# Refining a minibinder against dihydroneopterin triphosphate diphosphatase

A tryptophan sits at the heart of this site on dihydroneopterin triphosphate diphosphatase from a Gammaproteobacteria bacterium, with an arginine-rich strand on one side and a helix on the other. All structures and binding effects described here are computed, and none has been measured in a laboratory.

Target sequence: MPSDSQLQFKRPESILLVIHTLTHQVLLMKRIRAPAYWQSVAGSIRWSGETALEAAVRELREETGISINASKIKDWQRRFRFTIPPSMRQRFEPGVTRNLEHVYSLCLPRPAPVVLKPDEHSAYCWVDIKMADSMVWSWTNREAIRMVREMRV

Starting binder, 86 residues: GIEKEIKKIFKAAGEDLVAEVILRVANENKDFREVLEKALKMNIPELKKTLKKYSKMKPKTPRDFQLNQMIQSALYAIIDYKEAQQ

Backbone model:
Amino acid sequence: MPSDSQLQFKRPESILLVIHTLTHQVLLMKRIRAPAYWQSVAGSIRWSGETALEAAVRELREETGISINASKIKDWQRRFRFTIPPSMRQRFEPGVTRNLEHVYSLCLPRPAPVVLKPDEHSAYCWVDIKMADSMVWSWTNREAIRMVREMRV
Amino acid sequence: GIEKEIKKIFKAAGEDLVAEVILRVANENKDFREVLEKALKMNIPELKKTLKKYSKMKPKTPRDFQLNQMIQSALYAIIDYKEAQQ
């Protein structure tokens, strides 16, 4: 059972899921809250025993409306610890300054329709992968996009 | 060079992959490299003051935000490393 603190605060462990296509587009979504820049699908893993892969599937559905079998999601087996921007720290326990992020990707045959979660993102776009890494707010998102771009087919 | 020292610091933090990215950026961005070089020479009070400075910045572009975030990550790792050596 989660503690009272866990009911109020995000777990400082999250997923990042880069959604891309066989034709080298990447899905980016524009954040409503600061920093109001673009990002891939991302979100904290729940305290209640959720695995990182389960969180990736859940966040994908919640943020984009895309439902997919977990077997379609590539686990990069890479985790990045990053400093949480001050503008995002209110949702974490006082004193938490770093987040551990698990990297995933999902390859679709072509750009898909997206149904945004309107209290999280205000817009979305499918952009060429070479543009995507300069648009995202976080260095871990940029690095994940670079990893996908350099993947051999 | 900063490469050996950065790798050592981030290995102590269990963040070897972060070091790889930081060093790649340092090779591509002279200003970023200079910030790291200066940070490695600072004492803990100077590092904490510098971290507070970067944490209060409002970067104007996504790339500047990324670089600021990376600098903060490096500062945290350097501080932790130096405190562990006390």

The binder meets that tryptophan, Trp139, with its second and fifth helices. Each variant is built on the current lead, initially the starting design, and compared with it. Substitutions are always in the binder, and the residues they contact belong to the target.

## Around the central tryptophan

The first variant is Val21→Ile, in helix 2, where valine rests against the target's Trp139 and Glu143. It would seem that the substitution leaves predicted affinity where it was. Isoleucine also reaches Phe80, but the extra packing brings no evident benefit, and valine stays.

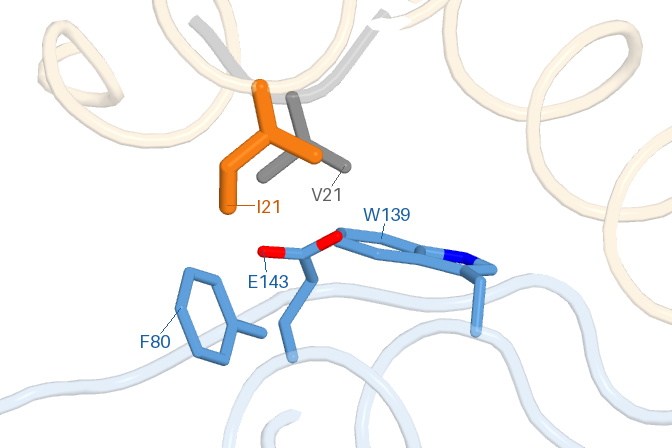
Val21→Ile beside the target's Phe80, Trp139 and Glu143, with the old side chain gray, the new one orange and target residues blue. Throughout, dashed lines are the polar contacts of just the one model drawn; the text follows the consensus of the predictions, so the two can differ.

Gln72→Arg replaces a helix 5 residue that leans on the target's Thr83. Modelled binding is on a par with the current lead. Arginine only grazes Pro85 and Pro86, suggesting that this position contributes little, and glutamine is kept.

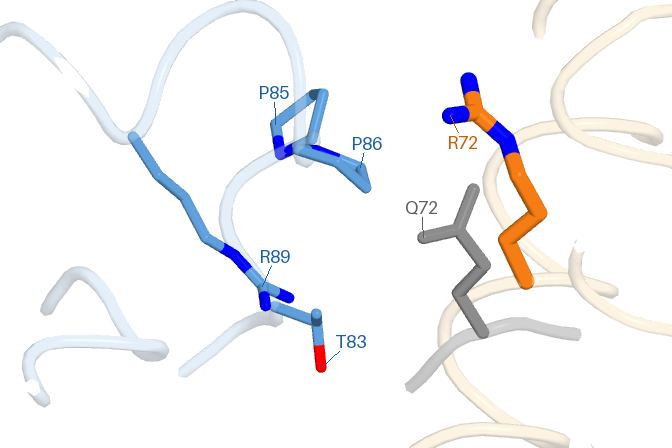
Gln72→Arg with the target's Thr83, Pro85, Pro86 and Arg89.

Ser73→Lys/Tyr76→His alters the same helix. Serine hydrogen-bonds to the side chain and backbone of the target's Thr83, while tyrosine lies against Thr83, Thr97 and Arg98. The change is predicted to hurt, and is dropped. Lysine bonds to the Arg81 backbone but brings positive charge close to Arg98, and histidine makes only glancing contact. Repulsion, lost packing or both could be responsible.

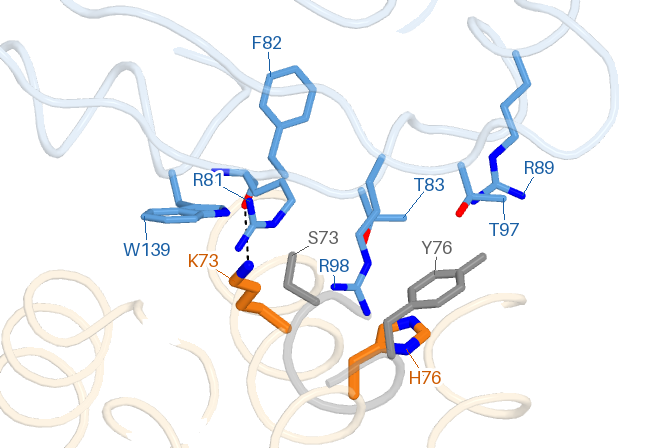
Ser73→Lys/Tyr76→His with target residues including Arg81, Thr83, Thr97 and Arg98.

## The target's loops and the start of helix 5

Phe65→Tyr adds a hydroxyl to a ring nestled among the target's Pro35, Tyr37, Pro85 and Trp137. Computed affinity appears unchanged, so the current lead stands. Tyrosine keeps these neighbors except Pro85, and either ring seems to serve.

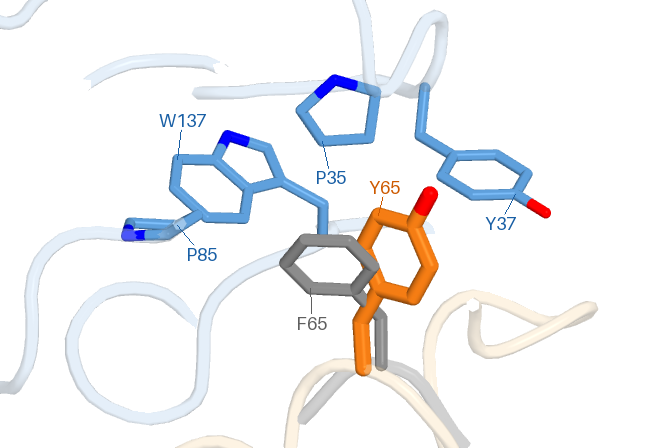
Phe65→Tyr among the target's Pro35, Tyr37, Pro85 and Trp137.

Arg63→Leu removes a positive side chain that lies against the target's equally positive Arg142. The predicted result is parity with the current lead. Leucine scarcely reaches Arg142, so any relief from repulsion may be offset by lost contact. Arginine remains.

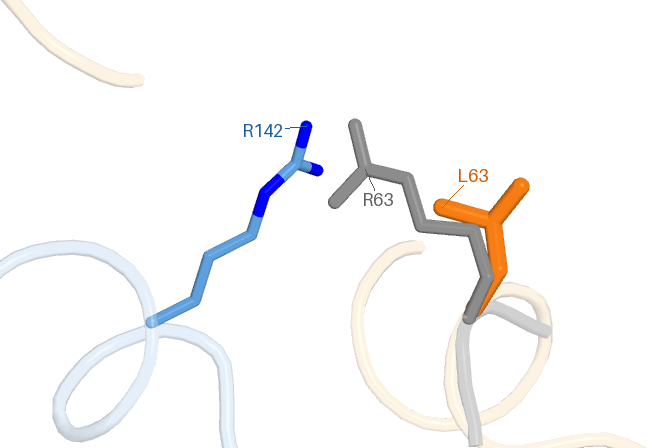
Arg63→Leu beside the target's Arg142.

Pro62→Arg replaces a compact ring that sits against the target's Tyr37 and Met135. In the model, this hurts binding severely. Arginine bonds to the backbone of Ser134 and Met135 and lies along Met135, Val136 and Trp137, but leaves Tyr37. Binder residues 17, 65 and 66 also lose packing contacts. A long, charged side chain here probably disturbs how the binder sits, and proline is retained.

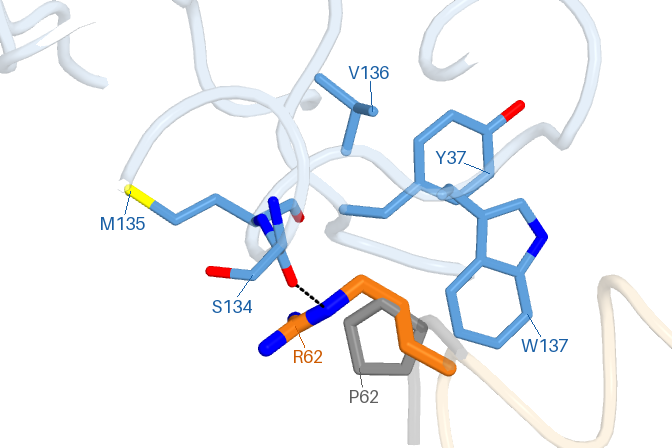
Pro62→Arg with the target's Tyr37 and Ser134 through Trp137.

## Along the target's strand

Leu17→Asp is in helix 2, where leucine packs against the target's Arg78 and Phe80. It would seem to raise predicted affinity, and the variant becomes the current lead. Aspartate keeps both neighbors, forms a salt bridge with Arg78 and hydrogen-bonds to the Arg79 backbone, although some helix 5 contacts lapse. A bulky, greasy side chain may be a poor match for this polar stretch of strand.

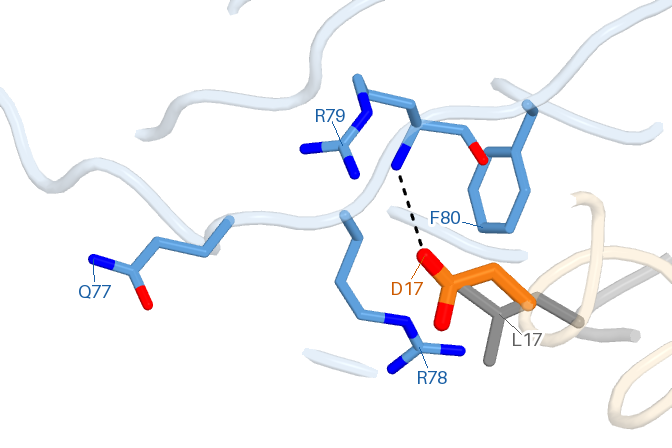
Leu17→Asp beside the target's Gln77, Arg78, Arg79 and Phe80.

Val18→Asn/Phe65→Tyr changes both helices. In the current lead, valine touches the target's Phe80 and Trp139, and phenylalanine touches Pro85 and Trp137. The result is a large gain in modelled binding, and both substitutions are carried forward. Asparagine stays against Trp139 and hydrogen-bonds to the Arg81 backbone, while tyrosine rests on Trp137. The target's Arg98 also switches its salt bridge from the binder's Asp80 to Glu15. Since Tyr65 alone made no difference earlier, Asn18 is the likelier source, perhaps by satisfying an exposed backbone group, though it is never tested alone.

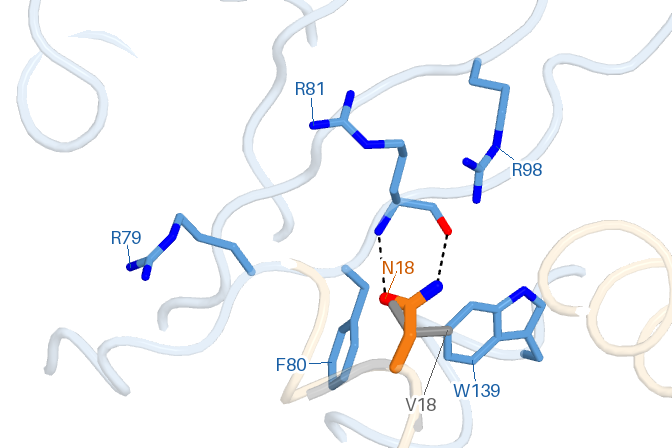
Val18→Asn with the target's Arg79, Phe80, Arg81, Arg98 and Trp139.

Ser73→Asp replaces a serine that now hydrogen-bonds to the target's Arg98. The change is predicted to help, and it joins the current lead. Aspartate forms a salt bridge with Arg98, packs against Phe82 and Thr83, and hydrogen-bonds to Trp139 and to both the side chain and backbone of Thr83. A short carboxylate seems well matched to this cluster of hydrogen-bond donors, which also fits the predicted loss in the variant carrying lysine here.

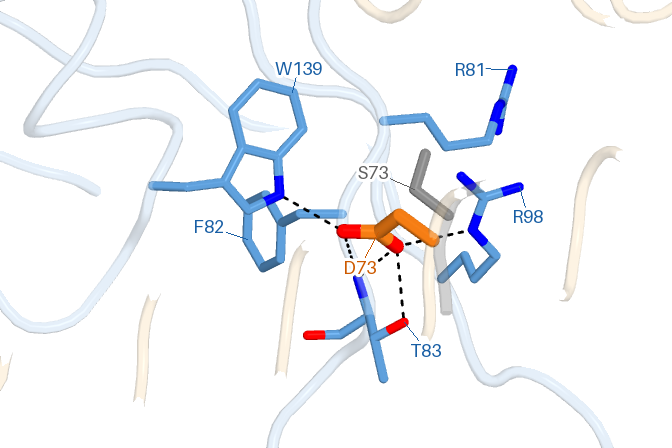
Ser73→Asp with the target's Arg81, Phe82, Thr83, Arg98 and Trp139.

## The margins of the site

Asp17→Glu lengthens the side chain that pairs with the target's Arg78, touches Phe80 and bonds to the Arg79 backbone. Predicted affinity stays level. Glutamate preserves all these interactions, so there appears to be room for either length. Aspartate stays.

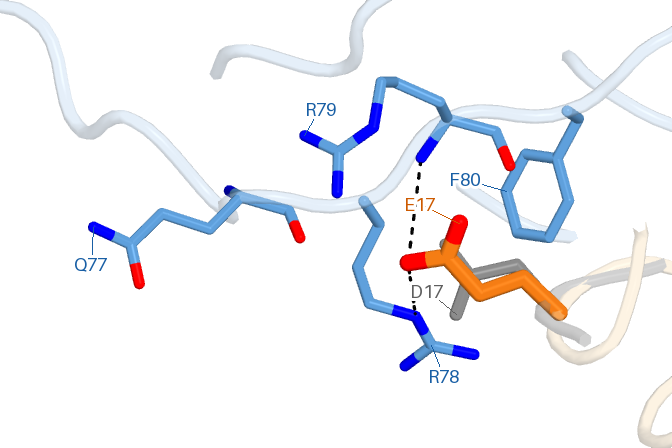
Asp17→Glu alongside the target's Gln77 through Phe80.

Arg24→Lys alters a helix 2 residue that forms a salt bridge with the target's Glu143 while lying against the like-charged Arg146. Computed binding matches the current lead, which is retained. Lysine keeps both the attraction and the nearby like charge, and the lost packing on Arg146 seems unimportant.

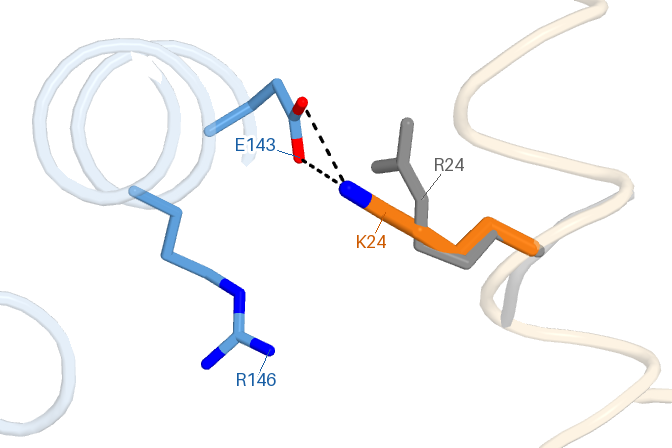
Arg24→Lys with the target's Glu143 and Arg146.

Asp17→Gln removes the charge that pairs with the target's Arg78. The model suggests that this does essentially nothing, and aspartate is kept. Glutamine still rests on Arg78 and Phe80 and bonds to the backbone of Gln77 and Arg79. The salt bridge therefore looks dispensable.

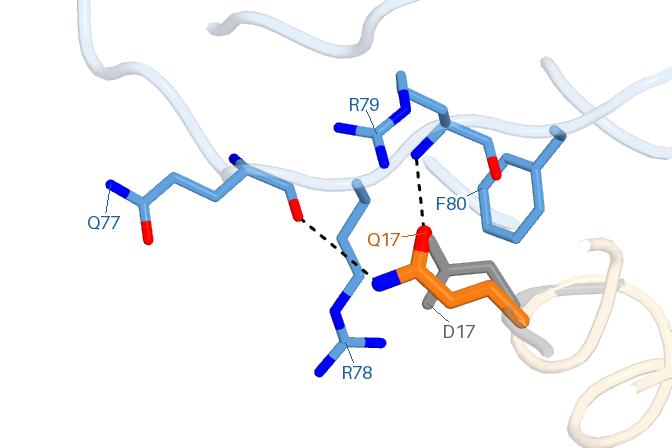
Asp17→Gln with the target's Gln77, Arg78, Arg79 and Phe80.

Pro62→Ile returns to the contact with the target's Tyr37 and Met135. It appears to leave predicted affinity where it was. Unlike arginine, isoleucine keeps both partners, suggesting that a modest nonpolar side chain is enough. Proline remains.

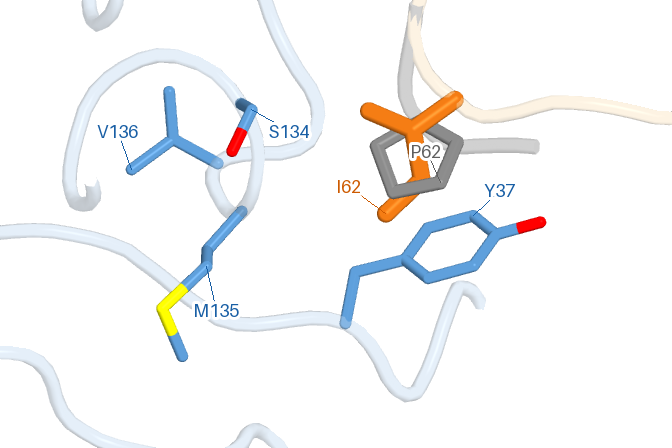
Pro62→Ile with the target's Tyr37, Ser134, Met135 and Val136.

Asp17→Ala/Tyr76→Phe removes polar groups from both helices. Aspartate bonds to the target's Arg78 and Arg79, while tyrosine packs against Thr83, Thr97 and Arg98 and hydrogen-bonds to Thr97. The modelled outcome is parity, and neither substitution is adopted. Alanine touches only Phe80, and phenylalanine keeps the ring's packing without the hydrogen bond. Unless the effects cancel, neither polar group is essential, and the earlier gain at position 17 may owe more to losing leucine than to adding charge.

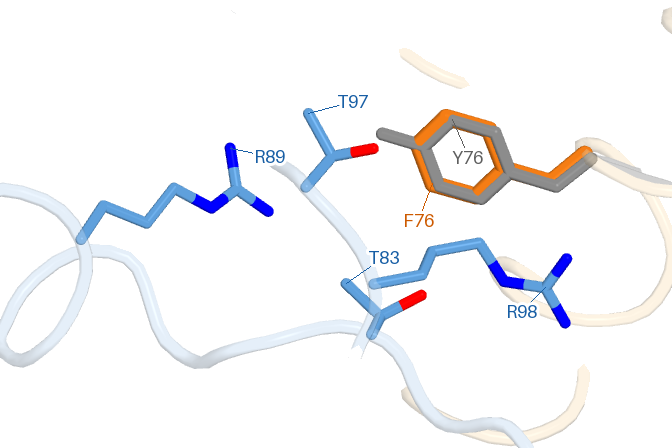
Tyr76→Phe with the target's Thr83, Arg89, Thr97 and Arg98.

## Between the strand and the target's helix

Asn18→Asp/Val21→Leu changes neighbors in helix 2. Asparagine bonds to the target's Arg81 backbone and touches Trp139, while valine packs against Phe80, Trp139 and Glu143. The pair is predicted to hurt badly, and is discarded. Aspartate keeps a backbone bond but trades Trp139 for Phe80, leucine keeps valine's partners, and several helix 5 contacts disappear. Burying a charge beside aromatic rings may be costly, or leucine's shape may shift the binder. This variant cannot separate the two.

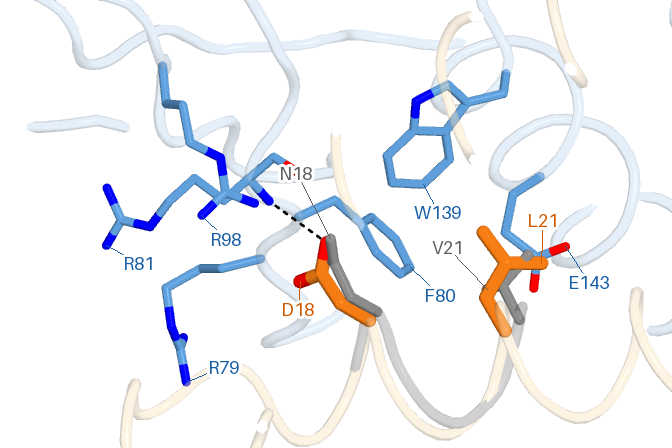
Asn18→Asp/Val21→Leu with target residues including Phe80, Arg81, Trp139 and Glu143.

Pro62→Asp/Gln66→Glu puts acids into helix 5. Proline rests on the target's Tyr37 and Met135. Glutamine bonds to Arg142 and the backbone of Asp133 and Val136, and packs against Ser138, Trp139 and Arg142. Predicted affinity falls, so the current lead stands. Aspartate finds no lasting partner, and glutamate gains a salt bridge with Arg142 but loses the backbone bonds. A carboxylate cannot donate hydrogen bonds as an amide does, which may explain the loss, as may the missing proline contact.

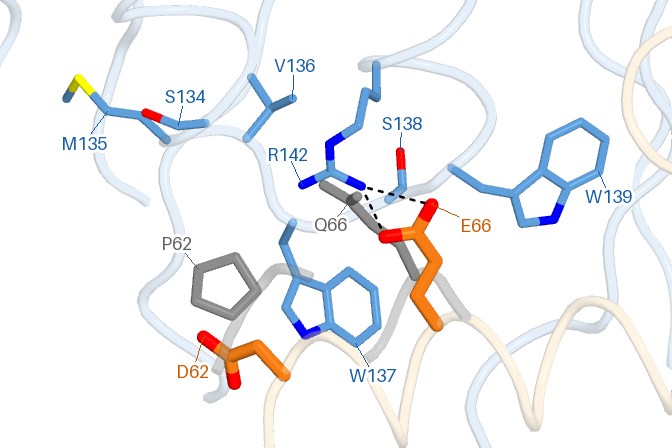
Pro62→Asp/Gln66→Glu with the target's Ser134 through Trp139 and Arg142.

Arg24→Glu reverses the charge facing the target's Glu143 and Arg146. Computed binding is level with the current lead, and arginine stays. Glutamate loses the salt bridge and sits near the like-charged Glu143, so the contacts do not explain why it is tolerated.

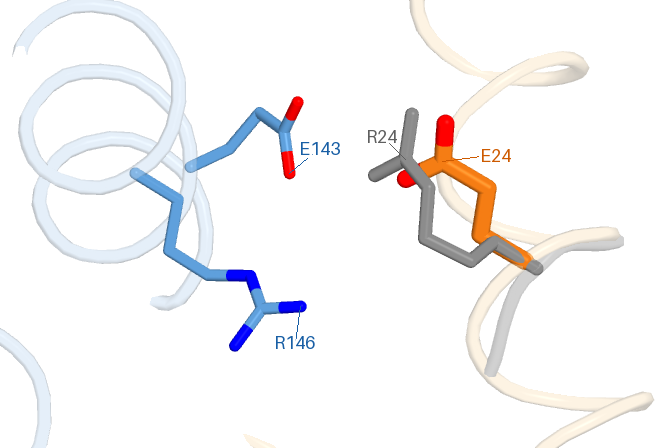
Arg24→Glu beside the target's Glu143 and Arg146.

## What this target wants from a binder

The best design overall carries Leu17→Asp/Val18→Asn/Phe65→Tyr/Ser73→Asp. It is predicted to bind far better than the starting design, and its interface is modelled with confidence.

Final binder: GIEKEIKKIFKAAGEDDNAEVILRVANENKDFREVLEKALKMNIPELKKTLKKYSKMKPKTPRDYQLNQMIQDALYAIIDYKEAQQ

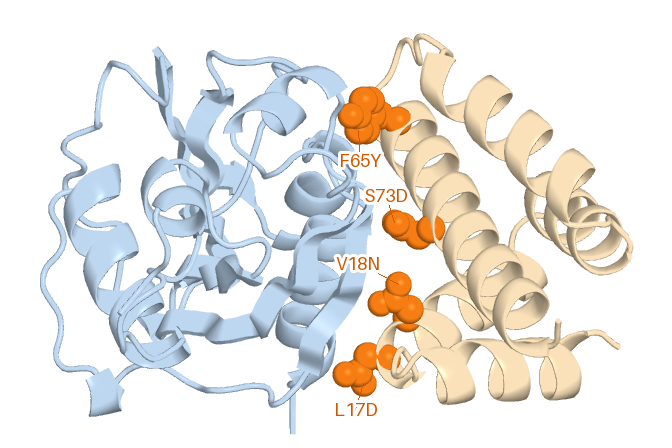
The final complex, with the target pale blue, the binder pale orange and the side chains that differ from the start as orange spheres.

The predictions favor a binder that surrounds the target's Trp139 while hydrogen-bonding to the nearby backbone. On the binder, that means asparagine at 18 facing the target's Arg81, aspartate at 73 among Thr83, Arg98 and Trp139, and glutamine at 66 reaching Asp133 and Val136. The binder's Gln69 and Met70 also touch the tryptophan, and its Glu15 pairs with the target's Arg81 and Arg98, though none of these is varied.

For packing, the predictions support valine or isoleucine at binder position 21, proline or isoleucine at 62, and phenylalanine or tyrosine at 65 and 76. Position 17 does better with aspartate than leucine, but appears to accept other polar or small residues. Positions 24, 63 and 72 seem indifferent to the substitutions tried.

The clearest single substitution to avoid is arginine at 62. The predictions also disfavor Lys73 with His76, Asp18 with Leu21, and Asp62 with Glu66, with blame unresolved within each pair. Although the target is rich in arginine, an added acid is no general route to better predicted binding: its neighbors, and what it replaces, appear to matter more than charge alone.